User: The target is Immunity protein 35 from Streptosporangium subroseum: MMIEARRAEYMRVIEIRATGCEGHAIVVSEYDWYGFLANIKGDLYEPHFGSDDRVFVTIGRGTLSSVETDPESWQFFVSAVKATLFDNLPEPLESWQNARTLKELGQQRMRRLWRAPDTR

The starting nanobody, numbered sequentially along its chain: QVQLVESGGGLVQPGGSLRLSCAASRSLDPIIIAGWYRQAPGKERESVASHNDDGDTYYADSVKGRFTISRDNAKNTVYLQMNSLKPEDTAVYYCTTVFRFTNRLSWGQGTQVTVSS

Structure prediction before any mutation:
């Protein structure tokens, strides 16, 4: 169950969910989102580890809602955050992005840049 | 469950002021993020201002220095003070909120602001 995030179209917030858990998305401010990413990059964030390989991720102050994922998906997300893949969520708005899609999108953008027609 | 009711819109001359209010009726669920967006006829919706519990505040460049978002937590009410109004500010204004326990975007039905001489 990969962690996914997107920008909301009409409010400056980030929505976060795990794949297949669409009813459990949480909503955070951009400030809390970037603080969360920074804490992961600095090894200052630790999720709650539950029974039966459940990992509960909370973001921001004041919310009781969490995203439920698994240890492997959590580690994959942490690696992607440290690789700055989540630093600039792409347009179009409302598009859900996970570590795999963001990596592929970055590679596609690099290929387009290097395919410039010639060196004339 | 929670109903958001905007008020305070109307017709005002350029350079005038209005104060929009948005009340969350009879809610025990505190607001943790508050915001305003607007939509003019034939145009896309635009985020105007937002404010969260830790004091982080955003304003669109077109309104910085003229608009101020605030809220009264005891009344679960969000405000937008709009000063030095311009014809470009003419739009329907919607308040948006995220509540602590529900953690979902909520919005009202909007209030019309018209700036015209």
């Amino acid at each position: 169950m990969m962690i996914e995030a997107r920008r909301a179209e009409y409010m400056r917030v980030i929505e976060i969910r795990a794949t297949g858990c669409e009813g459990h998305a949480i909503v955070v401010s951009e400030y809390d989102w970037y603080g969360f990413l920074a804490n992961i990059k600095g090894d200052l964030y630790e999720p709650h580890f539950g029974s039966d390989d459940r990992v509960f991720v909370t973001i921001g102050r004041g919310t009781l809602s969490s995203v439920e994922t698994d240890p492997e998906s959590w580690q994959f997300f942490v690696s992607a955050v440290k690789a700055t893949l989540f630093d600039n969520l792409p347009e179009p708005l409302e598009s859900w992005q996970n570590a795999r899609t963001l990596k592929e999108l970055g590679q596609q953008r690099m290929r387009r840049l290097w395919r410039a027609p010639d060196t004339r | 469950q929670v109903q958001l009711v905007e008020s305070g819109g109307g017709l005002v001359q350029p350079g005038g002021s209005l104060r929009l209010s948005c009340a969350a009726s009879r809610s025990l669920d505190p607001i943790i993020i508050a915001g305003w967006y607007r939509q003019a006829p034939g145009k896309e919706r635009e985020s105007v201002a937002s404010h969260n519990d830790d004091g982080d505040t955003y304003y669109a460049d077109s309104v910085k220095g003229r608009f101020t978002i605030s809220r009264d937590n005891a009344k679960n009410t969000v405000y937008l003070q709009m000063n030095s109004l311009k014809p470009e500010d003419t739009a329907v204004y919607y308040c948006t909120t995220v509540f602590r326990f529900t953690n979902r975007l909520s919005w009202g039905q909007g209030t019309q602001v018209t700036v015209s001489s």

Reply: All structures and binding effects here are computed, not measured.

User: Does the binder's Ser50 to Thr variant hold onto the target as well as the starting design?

Reply: Yes, and it is predicted to hold even better. The start has no reliable pose, whereas Thr50, in CDR2, rests against target Met11, perhaps helped by its added methyl group. This variant becomes the reference, the best design so far and the basis for the next trial.

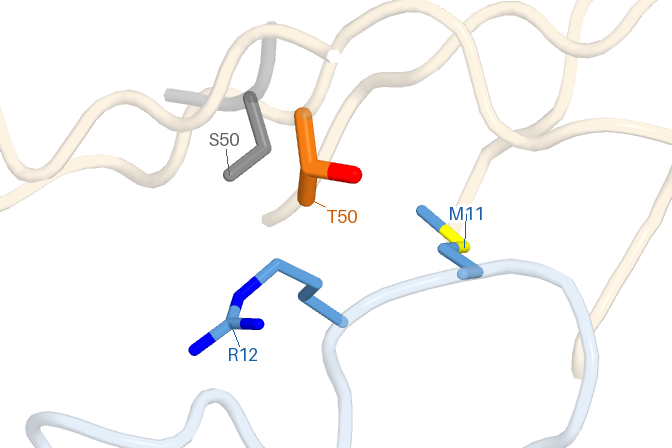
Ser50 to Thr beside target Met11 and Arg12, with the old side chain gray, the new one orange and target residues blue. The close-ups each come from a single predicted structure, whose polar contacts are dashed; the text follows the consensus of the predictions, so the two can differ.

User: If Ile33 were swapped to Phe, would binding suffer?

Reply: Yes, predicted binding would suffer. Ile33, in CDR1, nestles among target Met11, Val13, Val28 and Ser29. With Phe the pose becomes uncertain, suggesting that the ring is too bulky for this largely hydrophobic patch. Ile33 stays.

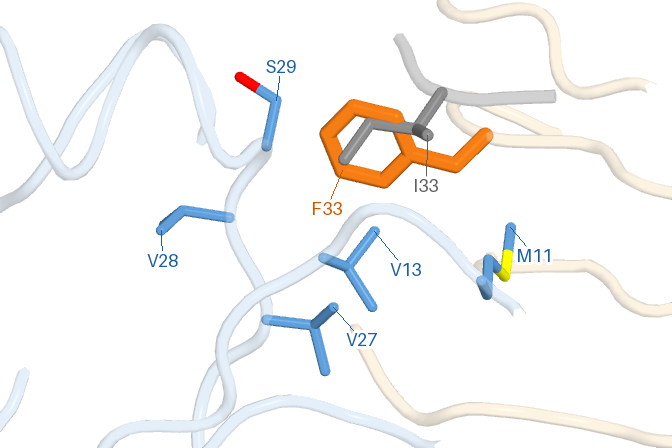
Ile33 to Phe, with target Met11, Val13, Val28 and Ser29.

User: What is the expected affinity change for Thr96 to Met with Asn103 to Ile?

Reply: A large predicted decrease. In CDR3, Thr96 contacts target Met11, while Asn103 meets target Ile26 and Ser65 and hydrogen-bonds to the Val27 backbone. The variant has no dependable pose. An Ile side chain cannot make that bond, but either swap could be responsible, and both are dropped.

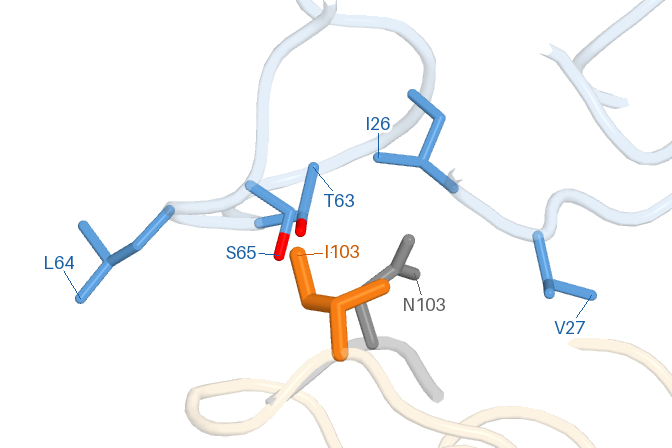
Asn103 to Ile, laid onto the earlier pose, with target Ile26, Val27 and Ser65.

User: Is the interaction likely to be reinforced by Asp56 to Ala?

Reply: No, it is predicted to stay about as is. Asp56, in CDR2, only grazes target Tyr31, and Ala makes no lasting contact. Some contacts elsewhere disappear at little apparent cost, including binder Asn52's hydrogen bond to target Ser29. The reference keeps Asp56.

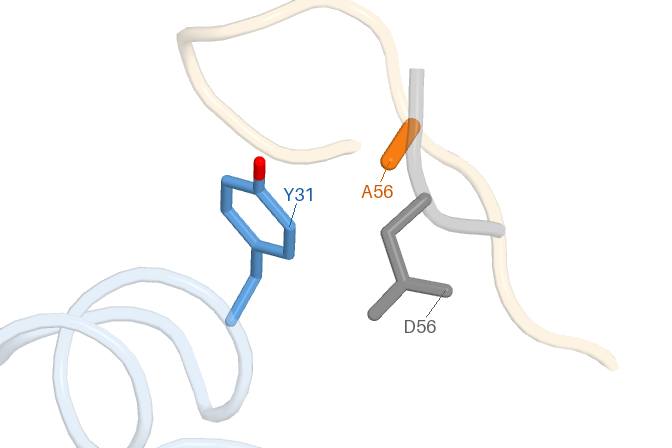
Asp56 to Ala, with target Tyr31.

User: How does Tyr58 to Gln look for binding?

Reply: Poor; modelled binding deteriorates. Tyr58, in CDR2, lies against target Arg12, and with Gln no clear pose emerges. A flat ring probably supports arginine better than a flexible amide does. Tyr58 stays.

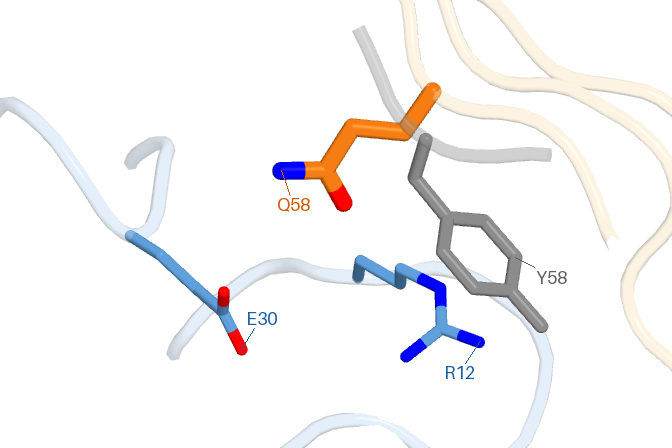
Tyr58 to Gln, with target Arg12 and Glu30.

User: Is Thr96 to Asp better, worse or the same as the reference?

Reply: Worse, by prediction. Thr96 touches target Met11, while the Asp variant cannot be placed reliably. Burying a charge beside that nonpolar side chain is probably costly. The swap is dropped.

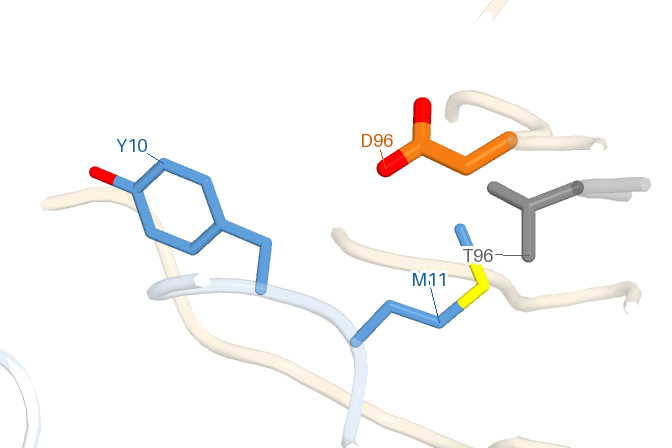
Thr96 to Asp, with target Tyr10 and Met11.

User: Does the Arg104 to Ser variant still hold on as well as before?

Reply: Yes, about as well in the predictions. Arg104, in CDR3, merely brushes target His24, and Ser brushes target Val27, so neither seems to contribute much. The reference is unchanged.

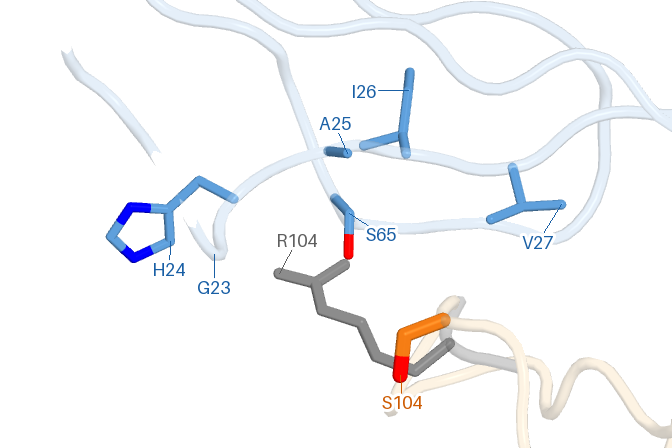
Arg104 to Ser, with target His24 and Val27.

User: If Ile32 were swapped to Tyr, would binding suffer?

Reply: No, predicted binding would actually improve. Ile32, in CDR1, has no stable contact. Tyr reaches target Val28 and hydrogen-bonds to target Asp32 and the Ser29 backbone, so a ring with a polar tip seems to suit this mixed surface. Binder Arg100 also gains a hydrogen bond to the target's Arg61 backbone, while binder Asn52 loses its bond to Ser29. Tyr32 joins the reference.

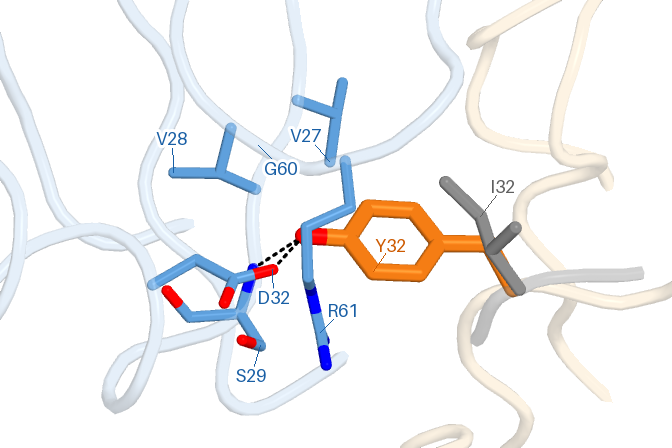
Ile32 to Tyr, with target Val28, Ser29 and Asp32.

User: What affinity change is expected for Leu105 to Phe?

Reply: None to speak of is predicted. Leu105, in CDR3, contacts target Met11, Val13 and Val27. Phe adds target Ala8 and Glu15, but touching more residues need not mean a better fit. Leu105 stays.

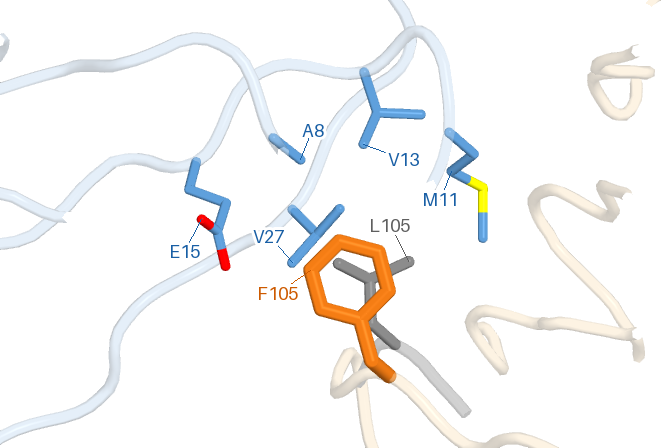
Leu105 to Phe, with target Ala8, Met11, Val13, Glu15 and Val27.

User: Are Tyr32 to Asn and Thr102 to Ser together likely to reinforce the interaction?

Reply: No, they are predicted to undermine it. Asn loses Tyr32's contacts with target Val28, Ser29 and Asp32, plausibly because it is too short. In CDR3, Ser loses Thr102's faint touch on target Ser65, and Arg100's bond to target Arg61 also goes. The trial cannot separate the swaps, and neither is kept.

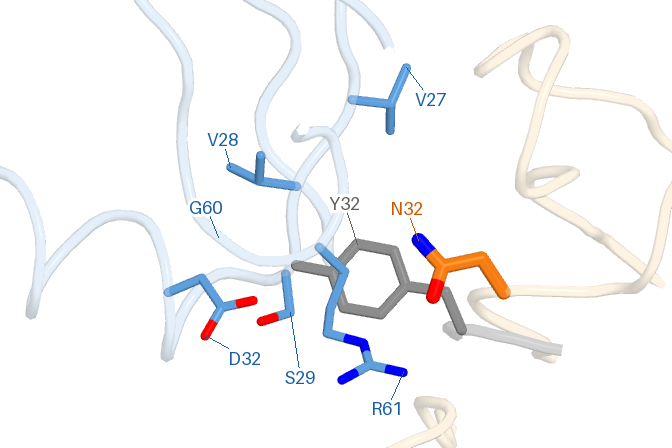
Tyr32 to Asn, with target Val28, Ser29 and Asp32.

User: How does Tyr32 to Ala with Gly35 to Ala look?

Reply: Very poor; computed binding deteriorates sharply, leaving no trustworthy pose. Ala lacks the ring and hydroxyl that Tyr32 offers target Val28, Ser29 and Asp32. Gly35, in CDR1, skims target Met11, where a methyl might crowd. Either swap could matter, and both are discarded.

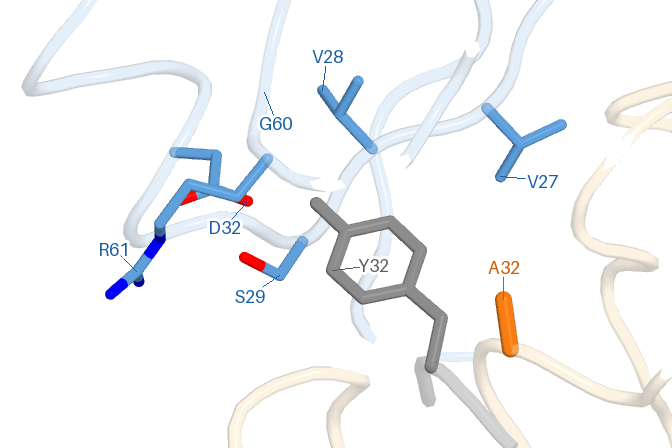
Tyr32 to Ala, with target Val28, Ser29 and Asp32.

User: Is Thr96 to Val better, worse or the same as the reference?

Reply: Better, as modelled. Val keeps the contact with target Met11 and adds Tyr10. It resembles Thr in shape but has a methyl in place of the hydroxyl, which probably suits these hydrophobic neighbours and fits Asp's poor showing. Elsewhere, binder Phe101 gains a backbone-to-backbone hydrogen bond with target Leu64, and binder Leu105 leaves Met11. Val96 is carried forward.

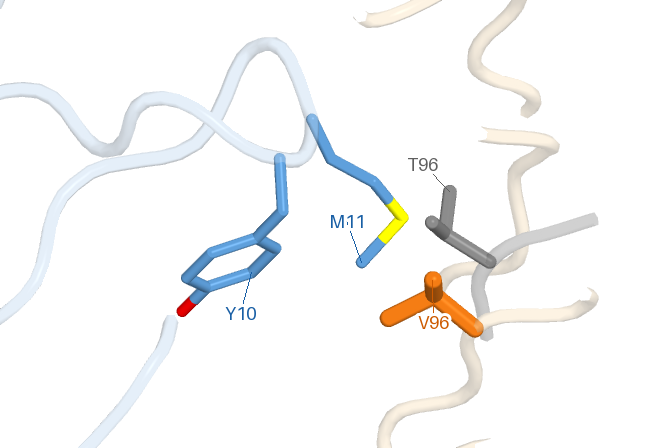
Thr96 to Val, with target Tyr10 and Met11.

User: With Tyr58 to Asp and Arg100 to Leu, does the binder hold on as well as before?

Reply: No, it is predicted to hold far less well. Asp loses Tyr58's contact with target Arg12. Arg100 bonds to the target's Arg61 backbone and leans on Gly62, whereas Leu only grazes both. The pose shifts, and binder Thr102 loses its backbone hydrogen bond to target Ser65. Neither swap can be blamed alone, and the reference stands.

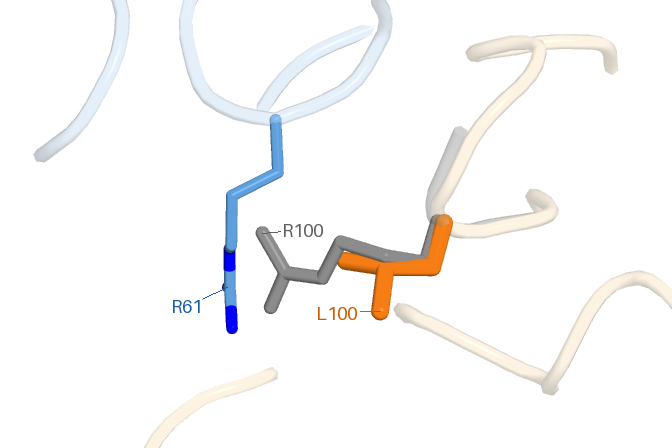
Arg100 to Leu near target Arg61, with the old binder laid onto the new pose.

User: If Tyr58 were swapped to Phe, would binding suffer?

Reply: No, it is expected to hold steady. Both rings lie against target Arg12, which suggests that the ring matters here and the hydroxyl is dispensable. The reference keeps Tyr58.

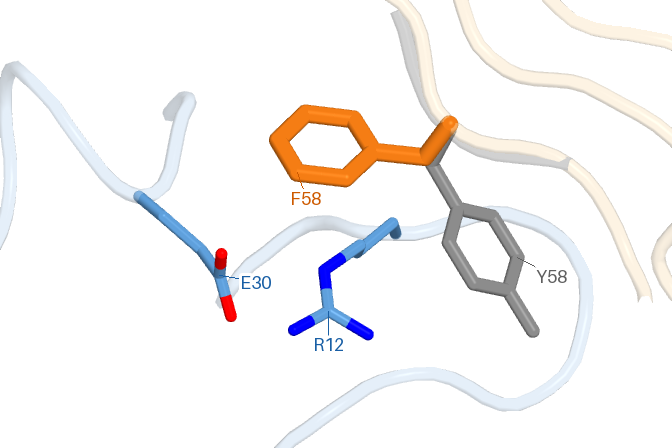
Tyr58 to Phe near target Arg12 and Glu30, with the old binder laid onto the new pose.

User: What is the expected affinity change for Tyr58 to Arg with Leu105 to Lys?

Reply: A predicted decrease. Arg58 still contacts target Arg12 and forms a salt bridge with target Glu30. Lys105 retains Leu's contact with target Tyr10 and pairs with target Glu15. Repulsion between the arginines, or the cost of stripping water from the new charges, may outweigh these bridges, though the swaps are not separated. Neither is kept.

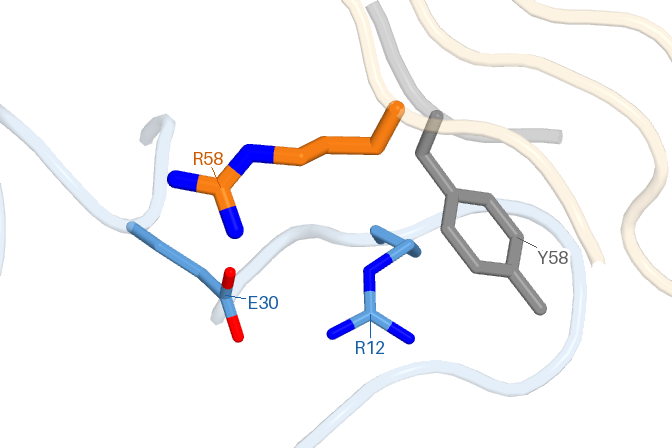
Tyr58 to Arg, with target Arg12 and Glu30.

User: Is the interaction likely to be reinforced by Tyr32 to Phe?

Reply: No, it is predicted to be greatly undermined. Removing just the hydroxyl removes the hydrogen bonds to target Ser29 and Asp32, and the ring leaves Val28, only skimming target Val27 and Thr63. Binder Arg100 and Phe101 also lose their bonds to the target backbone. This hydroxyl appears to anchor the region, and Tyr32 stays.

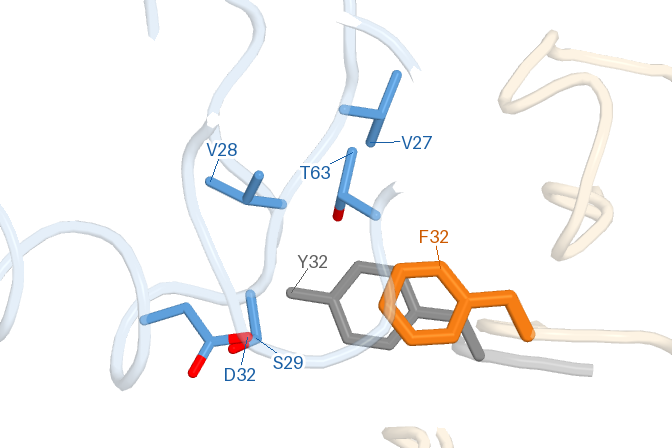
Tyr32 to Phe, with target Val27, Val28, Ser29, Asp32 and Thr63.

User: How does Ala34 to Thr with Phe101 to Leu look?

Reply: Promising: predicted binding improves. Thr34, in CDR1, brushes target Met11 just as Ala does, so its contacts explain little. Leu101, in CDR3, keeps the backbone pairing with target Leu64 and adds a backbone hydrogen bond to target Thr63. Binder Arg100 gains a salt bridge with target Asp32, and binder Asp53 no longer sits near that like charge. The loop may settle better, but neither swap can take sole credit. Both join the reference.

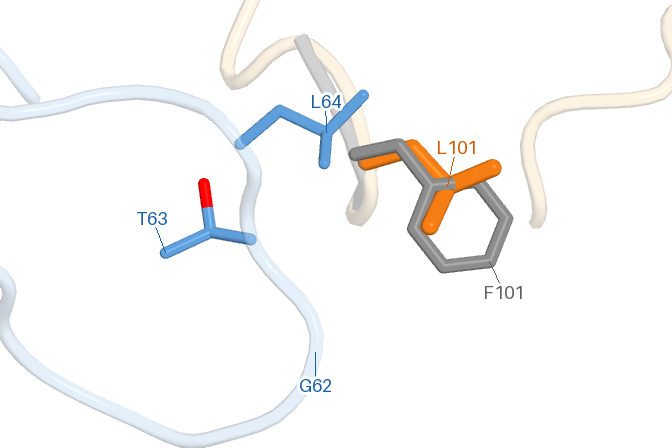
Phe101 to Leu, with target Gly62, Thr63 and Leu64.

User: Which design is best overall?

Reply: The one combining Ser50 to Thr, Ile32 to Tyr, Thr96 to Val, Ala34 to Thr and Phe101 to Leu. It has a confidently modelled interface and is predicted to bind far better than the start.

Its sequence: QVQLVESGGGLVQPGGSLRLSCAASRSLDPIYITGWYRQAPGKERESVATHNDDGDTYYADSVKGRFTISRDNAKNTVYLQMNSLKPEDTAVYYCVTVFRLTNRLSWGQGTQVTVSS

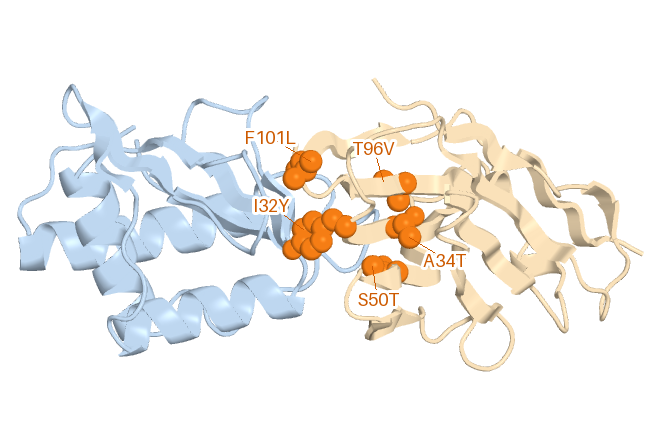
The final complex, with the target pale blue, the binder pale orange and side chains that differ from the start as orange spheres.

User: What does this target want from a binder?

Reply: The predictions favor Tyr at binder position 32, hydrogen-bonding to target Ser29 and Asp32, and an aromatic ring at 58 against target Arg12. Around target Met11, they favor compact, branched binder side chains: Ile33, Thr50 and Val96.

In the best model, the binder's backbone from 100 to 102 hydrogen-bonds along target Thr63 to Ser65, Arg100 pairs with target Asp32, and Asn103 bonds to the target's Val27 backbone, though no trial isolates these positions. Binder positions 56 and 104 tolerate smaller residues, and 105 accepts Phe.

The predictions argue against losing the hydroxyl at 32 or the ring at 58, placing a bulky ring at 33, or putting a negative charge at 96.